Interviewer: What surface of the target does this binder cover?

Designer: The target is a ladderlectin-like protein from Euteleosteomorpha. The binder, a nanobody, covers a helix bearing aromatic and acidic side chains, along with nearby hydrophobic strands and loops. All the structures and binding outcomes here are computed rather than measured.

Interviewer: The target sequence is: PVLEEAAAPESRFNYCPDGWYSHNSRCFIVSNTASTWFSAEEHCTGLGAHLASATNPREYAFLQEITKRSGLSNAWLGGFRLQSRWMWIDSQGLYYTNWYSQSSSSSYPCMYLTTSNGWCNTQCTSSLRFICSKNPFTC

The starting nanobody is: QLQLVESGGGLVQAGGSMRLSCAASGSALVFWSGWHRQAPGKQRELVAAILGGVTDYDDSVKGRFTISRDNTKNTVYLQMNSLKVEDTAVYYCARRVFVRRRLEKYWGQGTQVTVSS

Computed backbone of the complex, before any changes:
């Protein structure tokens, strides 16, 4: 089974599974495989997670750093455009923005992080590695 | 509570066509719909997805399968053409909706598609 959400009964600390980064009470992992945005989100949900949101500058900088550590210059984020509005697939509010480049093309409704700049959009069928995020286990 | 009803499965000869339907009860905003399949002894895999008019397909079905939706009937379809024996699987509809500011994912019960040679 997936890592069970059963907390260790004697612990009261939040923790992330082995191999996941911890930042500001959330867990993150950079994928080992590249895929389309849709398949990436499905992969993350199989881990009990979603494609990651970036809700403030420190969180975006953290995501850039773990992406860079994996040898990548970009990675999918959970941002998508629906009817001219950008939203996070993990249901976080999209109030903070950090666009380096934003195409208005309806063909480019999927968001990716760049390690050197703000985020960008592109076609969802591009193949990129990605970042999953979930809440930590309670111990 | 959203319920999904899949229909349209059955037996079909190789080279044939079949259309699956997945109707959702209720009026929740459905923004993501997808079809997955699971062949015996294999993991469930995403076959096709649609979000805001943008579609994605697994390479094994690209050009043969088409996902579409009819918002007036709150229904998503999978048109499967040029069917192959390896398309034999249980097909599951998955839909994501906002319910009280949360994203919820719902699965159908599955429908068997059997492609005979």
């Amino acid at each position: 089974p997936v890592l069970e959400e059963a907390a260790a009964p004697e612990s009261r600390f939040n923790y992330c599974p082995d191999g996941w980064y911890s930042h500001n009470s959330r867990c993150f992992i950079v994928s080992n495989t590249a895929s389309t945005w849709f398949s990436a989100e499905e992969h993350c949900t199989g881990l009990g997670a979603h494609l990651a949101s970036a809700t403030n500058p420190r969180e975006y900088a953290f995501l850039q750093e773990i992406t860079k550590r994996s040898g990548l210059s970009n990675a999918w984020l959970g941002g998508f455009r629906l009817q001219s509005r950008w939203m996070w697939i993990d249901s976080q509010g999209l109030y903070y923005t950090n666009w380096y480049s934003q195409s208005s093309s309806s063909s480019y409704p999927c968001m990716y992080l760049t390690t050197s700049n703000g985020w960008c959009n592109t076609q969802c069928t591009s193949s990129l590695r990605f970042i999953c995020s979930k809440n930590p286990f309670t111990c | 509570q959203l319920q999904l009803v899949e229909s349209g499965g059955g037996l079909v000869q190789a080279g044939g066509s079949m259309r699956l339907s997945c109707a959702a009860s209720g009026s929740a905003l459905v923004f993501w719909s997808g079809w997955h399949r699971q062949a015996p002894g294999k993991q469930r895999e995403l076959v096709a997805a649609i979000l805001g008019g943008v579609t994605d397909y697994d390479d094994s079905v690209k050009g043969r399968f088409t996902i579409s939706r009819d918002n007036t009937k709150n229904t998503v379809y999978l048109q499967m053409n040029s069917l192959k024996v390896e398309d034999t699987a249980v097909y599951y509809c998955a839909r994501r909706v906002f319910v009280r500011r949360r994203l919820e994912k719902y699965w159908g019960q599955g429908t068997q598609v059997t492609v005979s040679s």

With each chain numbered sequentially, not by an antibody scheme, how do they meet?

Designer: Binder Trp32, Leu46, Ala49, Leu51, Val54 and Asp56 surround Phe38 on the target helix, while binder Arg96 and Lys105 pair with its glutamates. Binder Phe31, Phe98 and Leu103 cover the hydrophobic patch alongside.

Interviewer: The first step is p.Lys105Arg, in CDR3. Would you expect it to destabilise the complex?

Designer: No, the complex is likely much more stable, and this variant becomes the current lead. Arginine keeps lysine's salt bridge to target Glu42 and adds packing and a hydrogen bond with target Thr45. Its broad guanidinium group can apparently serve both residues, about a helical turn apart.

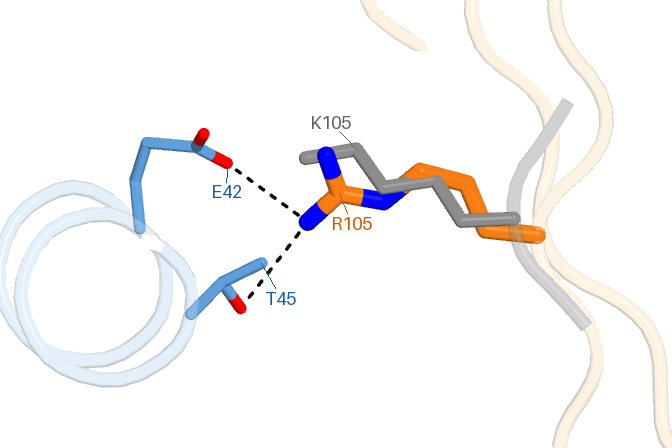
The p.Lys105Arg mutation, with the old side chain gray, the new one orange, and target Glu42 and Thr45 blue. The close-ups each come from a single predicted structure, whose polar contacts are dashed; the text goes by what most predictions agree on, which may be fewer bonds.

Interviewer: Is p.Ala49Val, in CDR2, predicted to improve on the current lead?

Designer: No, it is a step backward. Either side chain rests against target Phe38, but with valine, binder Phe31 loses target Ile89, binder Leu51 loses target Trp37, and the new hydrogen bond disappears. The extra bulk may nudge the whole nanobody out of position.

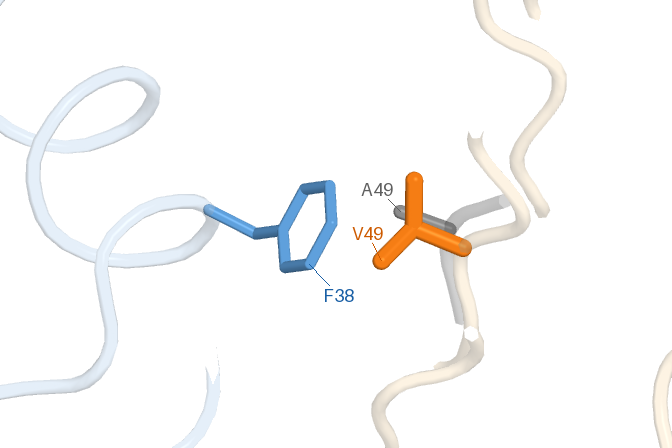
The p.Ala49Val mutation beside target Phe38.

Interviewer: True or false: p.Leu51Phe, also in CDR2, strengthens binding.

Designer: False; predicted binding gets far weaker. Leucine fits against target Trp37, Phe38 and Phe80, whereas the variant has no reliable bound arrangement. A rigid ring may fit this aromatic cluster poorly, though there are no trustworthy new contacts to confirm that.

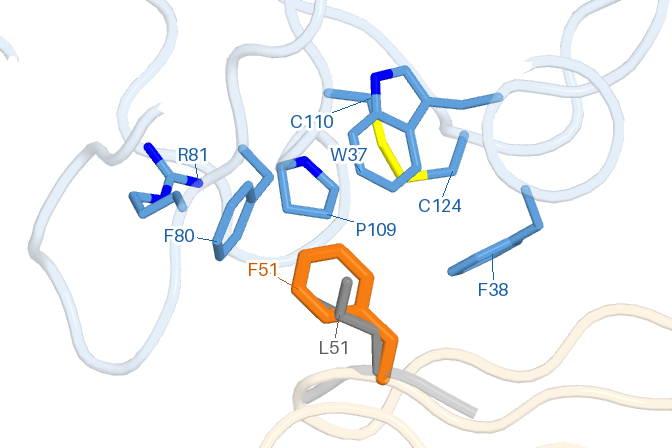
The p.Leu51Phe mutation near target Trp37, Phe38 and Phe80.

Interviewer: Would you expect p.Val54Trp + p.Arg96Asn to destabilise the complex?

Designer: Yes, probably severely. Val54 in CDR2 touches target Phe38, Pro109 and Cys124, and Arg96 in CDR3 forms salt bridges with target Glu41 and Glu42. The variant cannot be placed with confidence. Tryptophan's bulk, the lost positive charge or both could be responsible.

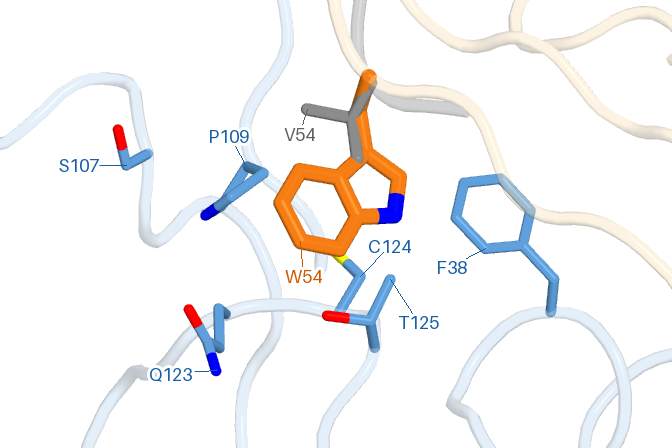
The p.Val54Trp mutation, overlaid on the earlier design's pose, near target Phe38, Pro109 and Cys124.

Interviewer: Is p.Gly52Met a predicted improvement on the current lead?

Designer: No, it is a large setback. This CDR2 glycine only grazes target Leu82. Methionine could in principle add hydrophobic contact there, but how the variant sits on the target is left uncertain.

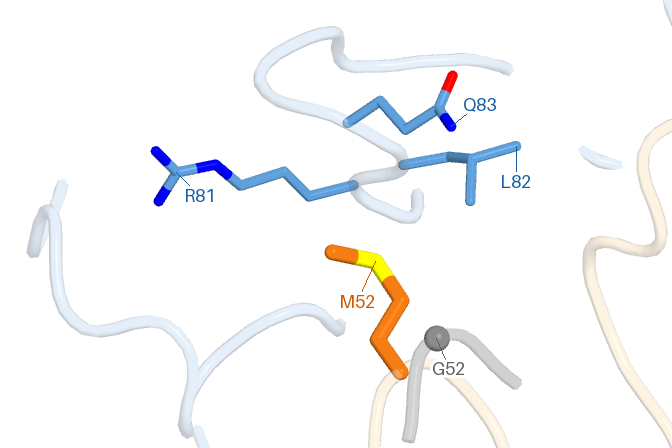
The p.Gly52Met mutation near target Arg81, Leu82 and Gln83.

Interviewer: True or false: p.Gly52Lys strengthens binding.

Designer: False; modelled binding is far weaker, again without a dependable structure for the complex. Since a nonpolar and a charged side chain both do badly, I infer that the position lacks room or needs glycine's backbone freedom.

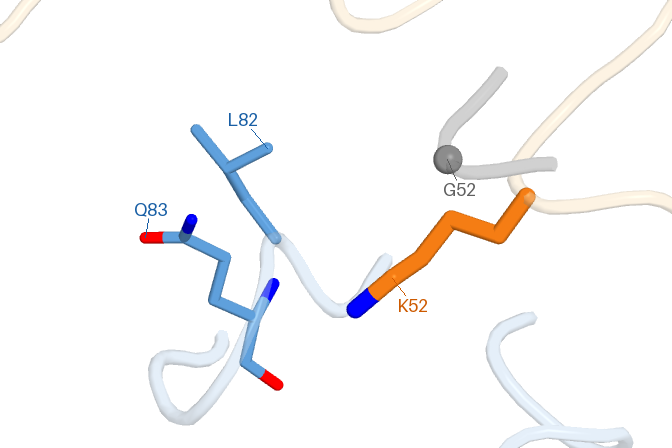
The p.Gly52Lys mutation near target Leu82 and Gln83.

Interviewer: Would p.Thr55Ser + p.Asp56Thr, both in CDR2, be expected to destabilise the complex?

Designer: Yes, it is likely much less stable. Binder Thr55 only brushes target Thr125, but Asp56 hydrogen-bonds to target Thr36 and lies against target Phe38. No convincing binding mode emerges for the variant. I suspect the loss of aspartate, although this step cannot separate the mutations.

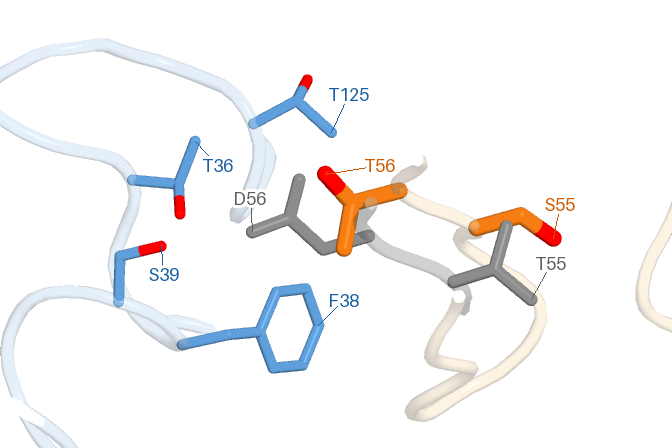
The p.Thr55Ser + p.Asp56Thr mutations near target Thr36, Phe38 and Thr125.

Interviewer: Is p.Trp32Leu + p.Gly53Glu predicted to improve on the current lead?

Designer: Yes, it is an improvement, and both mutations carry forward. In CDR1, tryptophan contacts target Trp37, Phe38 and Glu41, while leucine keeps only Phe38. CDR2 position 53 has no lasting target contact before or after.

Elsewhere, binder Asp56 gains target Thr125, binder Arg96 gains target Ile89, and binder Leu103 gains target Phe80, although binder Leu51 loses target Trp37. A smaller side chain may let the surfaces settle together differently, but neither mutation can take the credit alone.

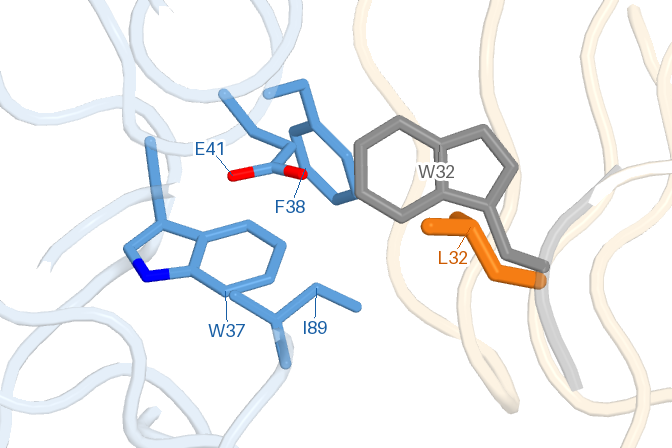
The p.Trp32Leu mutation near target Trp37, Phe38 and Glu41.

Interviewer: True or false: p.Leu51Phe + p.Arg101Gly strengthens binding.

Designer: False; computed binding drops sharply. Phenylalanine keeps leucine's contacts with target Phe38 and Phe80 and even adds target Pro109 and Cys124. CDR3 position 101 skims target Ser91 either way. These contacts do not explain the drop, but the earlier result for p.Leu51Phe alone makes it the likelier cause.

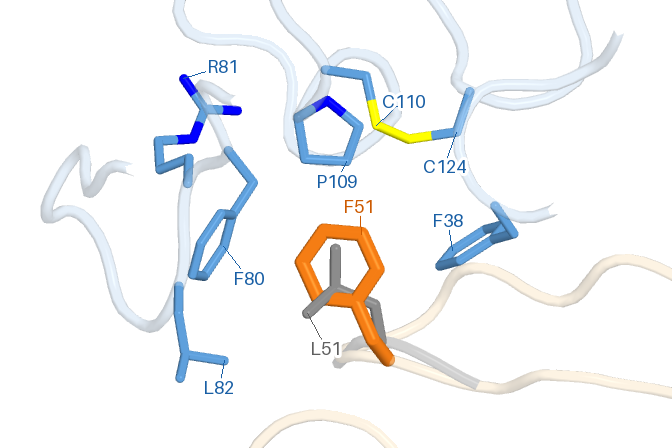
The p.Leu51Phe mutation near target Phe38, Phe80, Pro109 and Cys124.

Interviewer: Would you expect p.Phe98Leu, in CDR3, to destabilise the complex?

Designer: No, the complex is likely stabilised, and this becomes the current lead. Leucine sits against target Met87 just as phenylalanine does, and Leu29 in the binder's CDR1 now reaches target Leu82. The smaller hydrophobic side chain may let the loops lie more comfortably on the target strands.

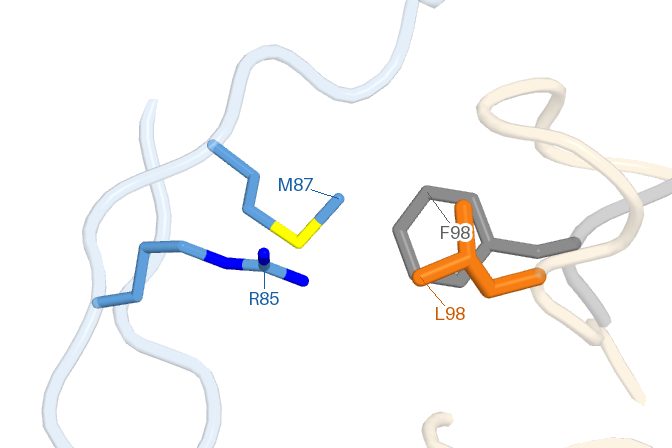
The p.Phe98Leu mutation near target Arg85 and Met87.

Interviewer: Is p.Arg101Tyr predicted to be an improvement?

Designer: No, it is roughly equal, so arginine stays. Both side chains make only glancing contact with target Ser91, which suggests that the charge here contributes little.

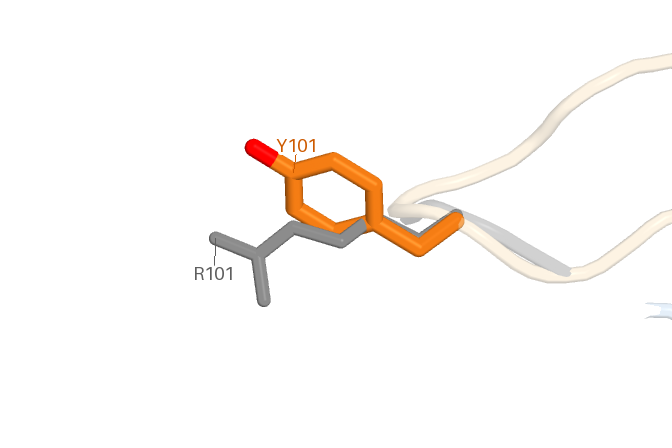
The p.Arg101Tyr mutation, with no target residue close enough to draw.

Interviewer: True or false: the neighbouring p.Arg102Tyr strengthens binding.

Designer: False; predicted binding is essentially unchanged, and the current lead stands. This CDR3 position also hardly reaches target Ser91 with either residue, so the ring presumably finds little surface to bury.

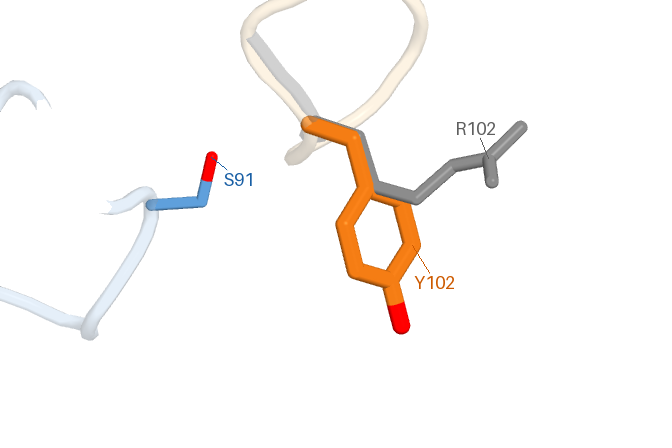
The p.Arg102Tyr mutation near target Ser91.

Interviewer: Would you expect p.Ala49Phe to destabilise the complex?

Designer: Yes, probably by a wide margin. Like alanine, the ring touches target Phe38, but binder Val54 and Asp56 both lose that residue, and Val54 also loses target Cys124. Taken with the valine result, this suggests that a larger side chain here keeps its own contact at the expense of others.

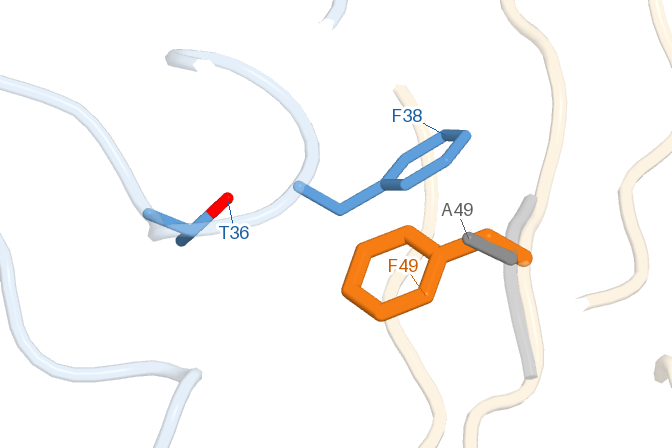
The p.Ala49Phe mutation near target Thr36 and Phe38.

Interviewer: Is p.Leu32Met + p.Arg96Tyr predicted to improve on the current lead?

Designer: No, it falls far behind. Methionine keeps leucine's contact with target Phe38 and adds target Trp37. Tyrosine, however, gives up arginine's packing and salt bridge with target Glu41 and merely grazes target Glu42. The missing charge pair is a plausible cause, though two things change at once.

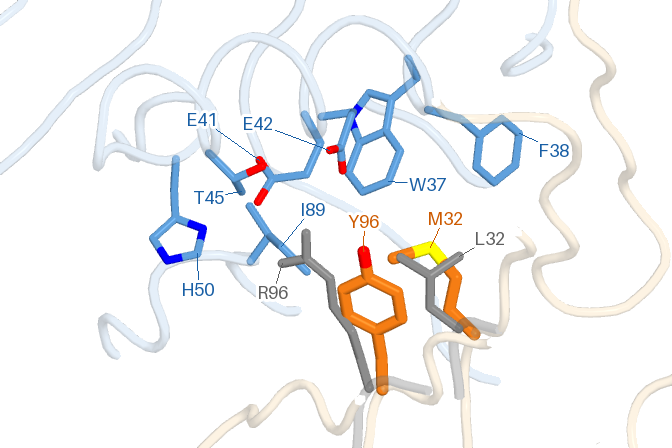
The p.Leu32Met + p.Arg96Tyr mutations near target Trp37, Phe38, Glu41 and Glu42.

Interviewer: True or false: p.Arg96Tyr alone strengthens binding.

Designer: False; binding is expected to be far weaker. Tyrosine now leans on target Ile89, which apparently cannot make up for the lost salt bridge to target Glu41. This mutation is enough for a large loss, while methionine's effect in the previous step remains unknown.

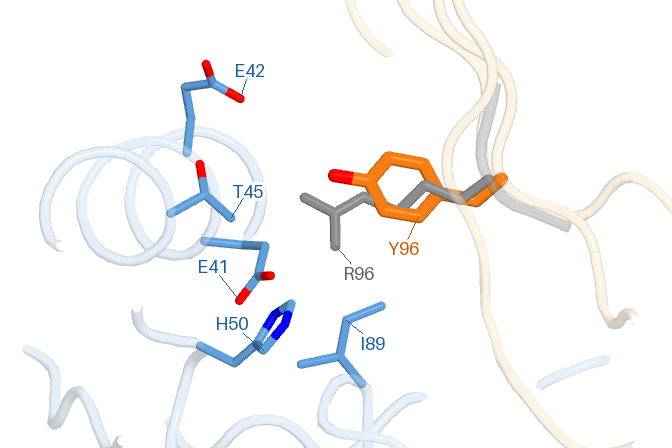
The p.Arg96Tyr mutation near target Glu41, Glu42 and Ile89.

Interviewer: Would you expect p.Asp56Leu to destabilise the complex?

Designer: Yes, it is likely greatly destabilised. Leucine still touches target Thr36 and Phe38, but the hydrogen bond to Thr36 and the contact with target Thr125 are gone. Leucine branches much as aspartate does, so the missing polar oxygens may be what matters.

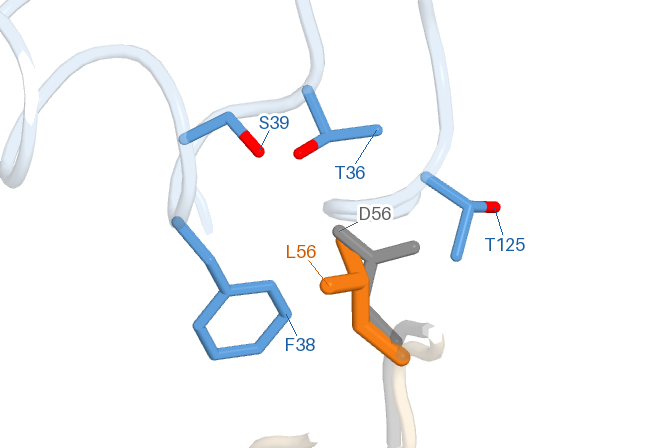
The p.Asp56Leu mutation near target Thr36, Phe38 and Thr125.

Interviewer: Is p.Asp56Glu + p.Leu98Phe a predicted improvement?

Designer: No, it is a long way backward. Glutamate keeps the charge and the packing against target Thr36 and Phe38, yet it too loses the hydrogen bond and target Thr125. Its extra length may misplace the carboxylate. Binder position 98 still contacts target Met87, but restoring phenylalanine reverses an earlier gain, so both mutations may contribute.

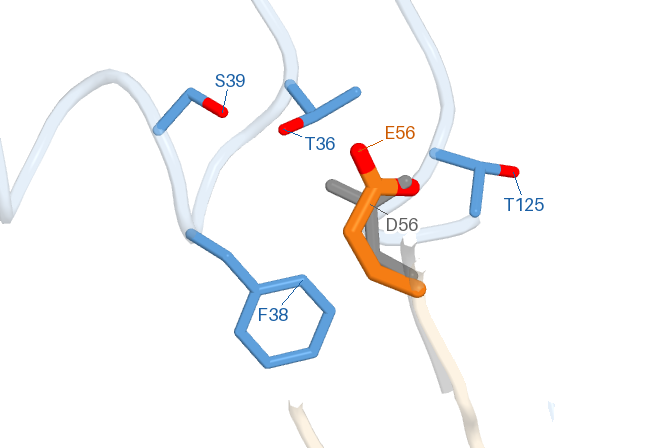
The p.Asp56Glu mutation near target Thr36, Phe38 and Thr125.

Interviewer: True or false: p.Leu32Tyr + p.Arg96Gly strengthens binding.

Designer: False; modelled binding weakens greatly. Tyrosine scarcely meets target Phe38, where leucine packs, and glycine has no side chain to pair with target Glu41. Binder Leu51 regains target Trp37, but binder Leu29 loses target Leu82. The result fits a need for arginine without clearing the tyrosine.

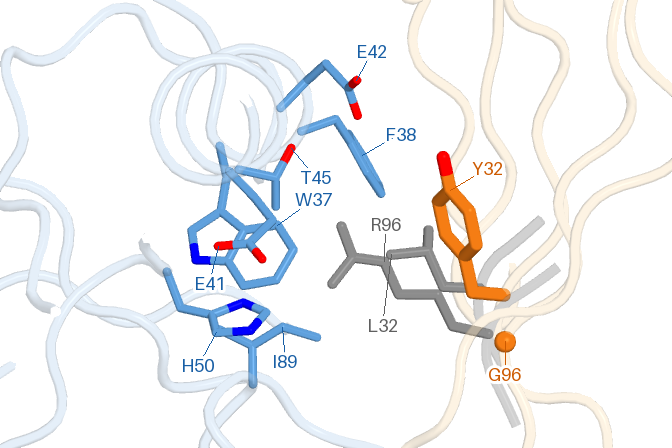
The p.Leu32Tyr + p.Arg96Gly mutations near target Trp37, Phe38 and Glu41.

Interviewer: Which design comes out best overall?

Designer: The one carrying p.Trp32Leu + p.Gly53Glu + p.Phe98Leu + p.Lys105Arg. It is predicted to bind far better than the starting nanobody, with a confidently modelled interface. Its sequence is: QLQLVESGGGLVQAGGSMRLSCAASGSALVFLSGWHRQAPGKQRELVAAILGEVTDYDDSVKGRFTISRDNTKNTVYLQMNSLKVEDTAVYYCARRVLVRRRLERYWGQGTQVTVSS

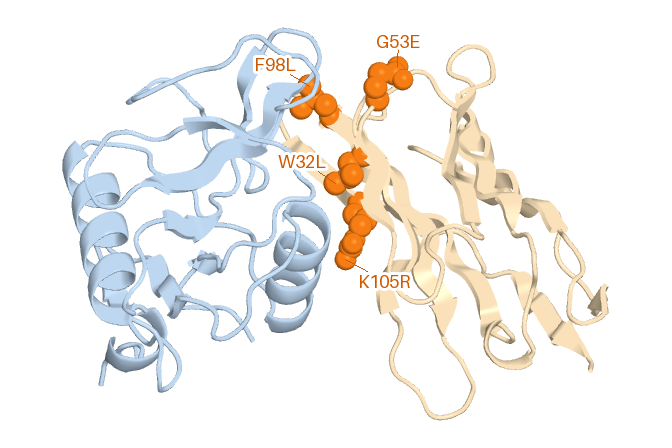
The final complex, with the target pale blue, the binder pale orange, and side chains that differ from the start as orange spheres.

Interviewer: So what does this target want from a binder?

Designer: The predictions favor compact aliphatic side chains around target Phe38, supplied by binder Leu32, Leu46, Ala49, Leu51 and Val54. Next to them, binder Leu29, Phe31, Leu98 and Leu103 give hydrophobic cover to target Phe80, Leu82, Met87 and Ile89.

They also favor well-placed polar partners. Binder Arg96 pairs with target Glu41, and binder Arg105 with target Glu42, although its hydrogen bond to target Thr45 is absent from the final model. His36 in the binder's framework also hydrogen-bonds to target Glu42, and binder Asp56 to target Thr36.

The predictions argue against enlarging binder Ala49 or Gly52, putting phenylalanine in place of Leu51, or replacing Asp56 or Arg96, while tyrosine at binder position 101 or 102 makes little difference. On this surface they favor keeping the salt bridges and a snug fit around target Phe38 over adding bulk to reach more residues.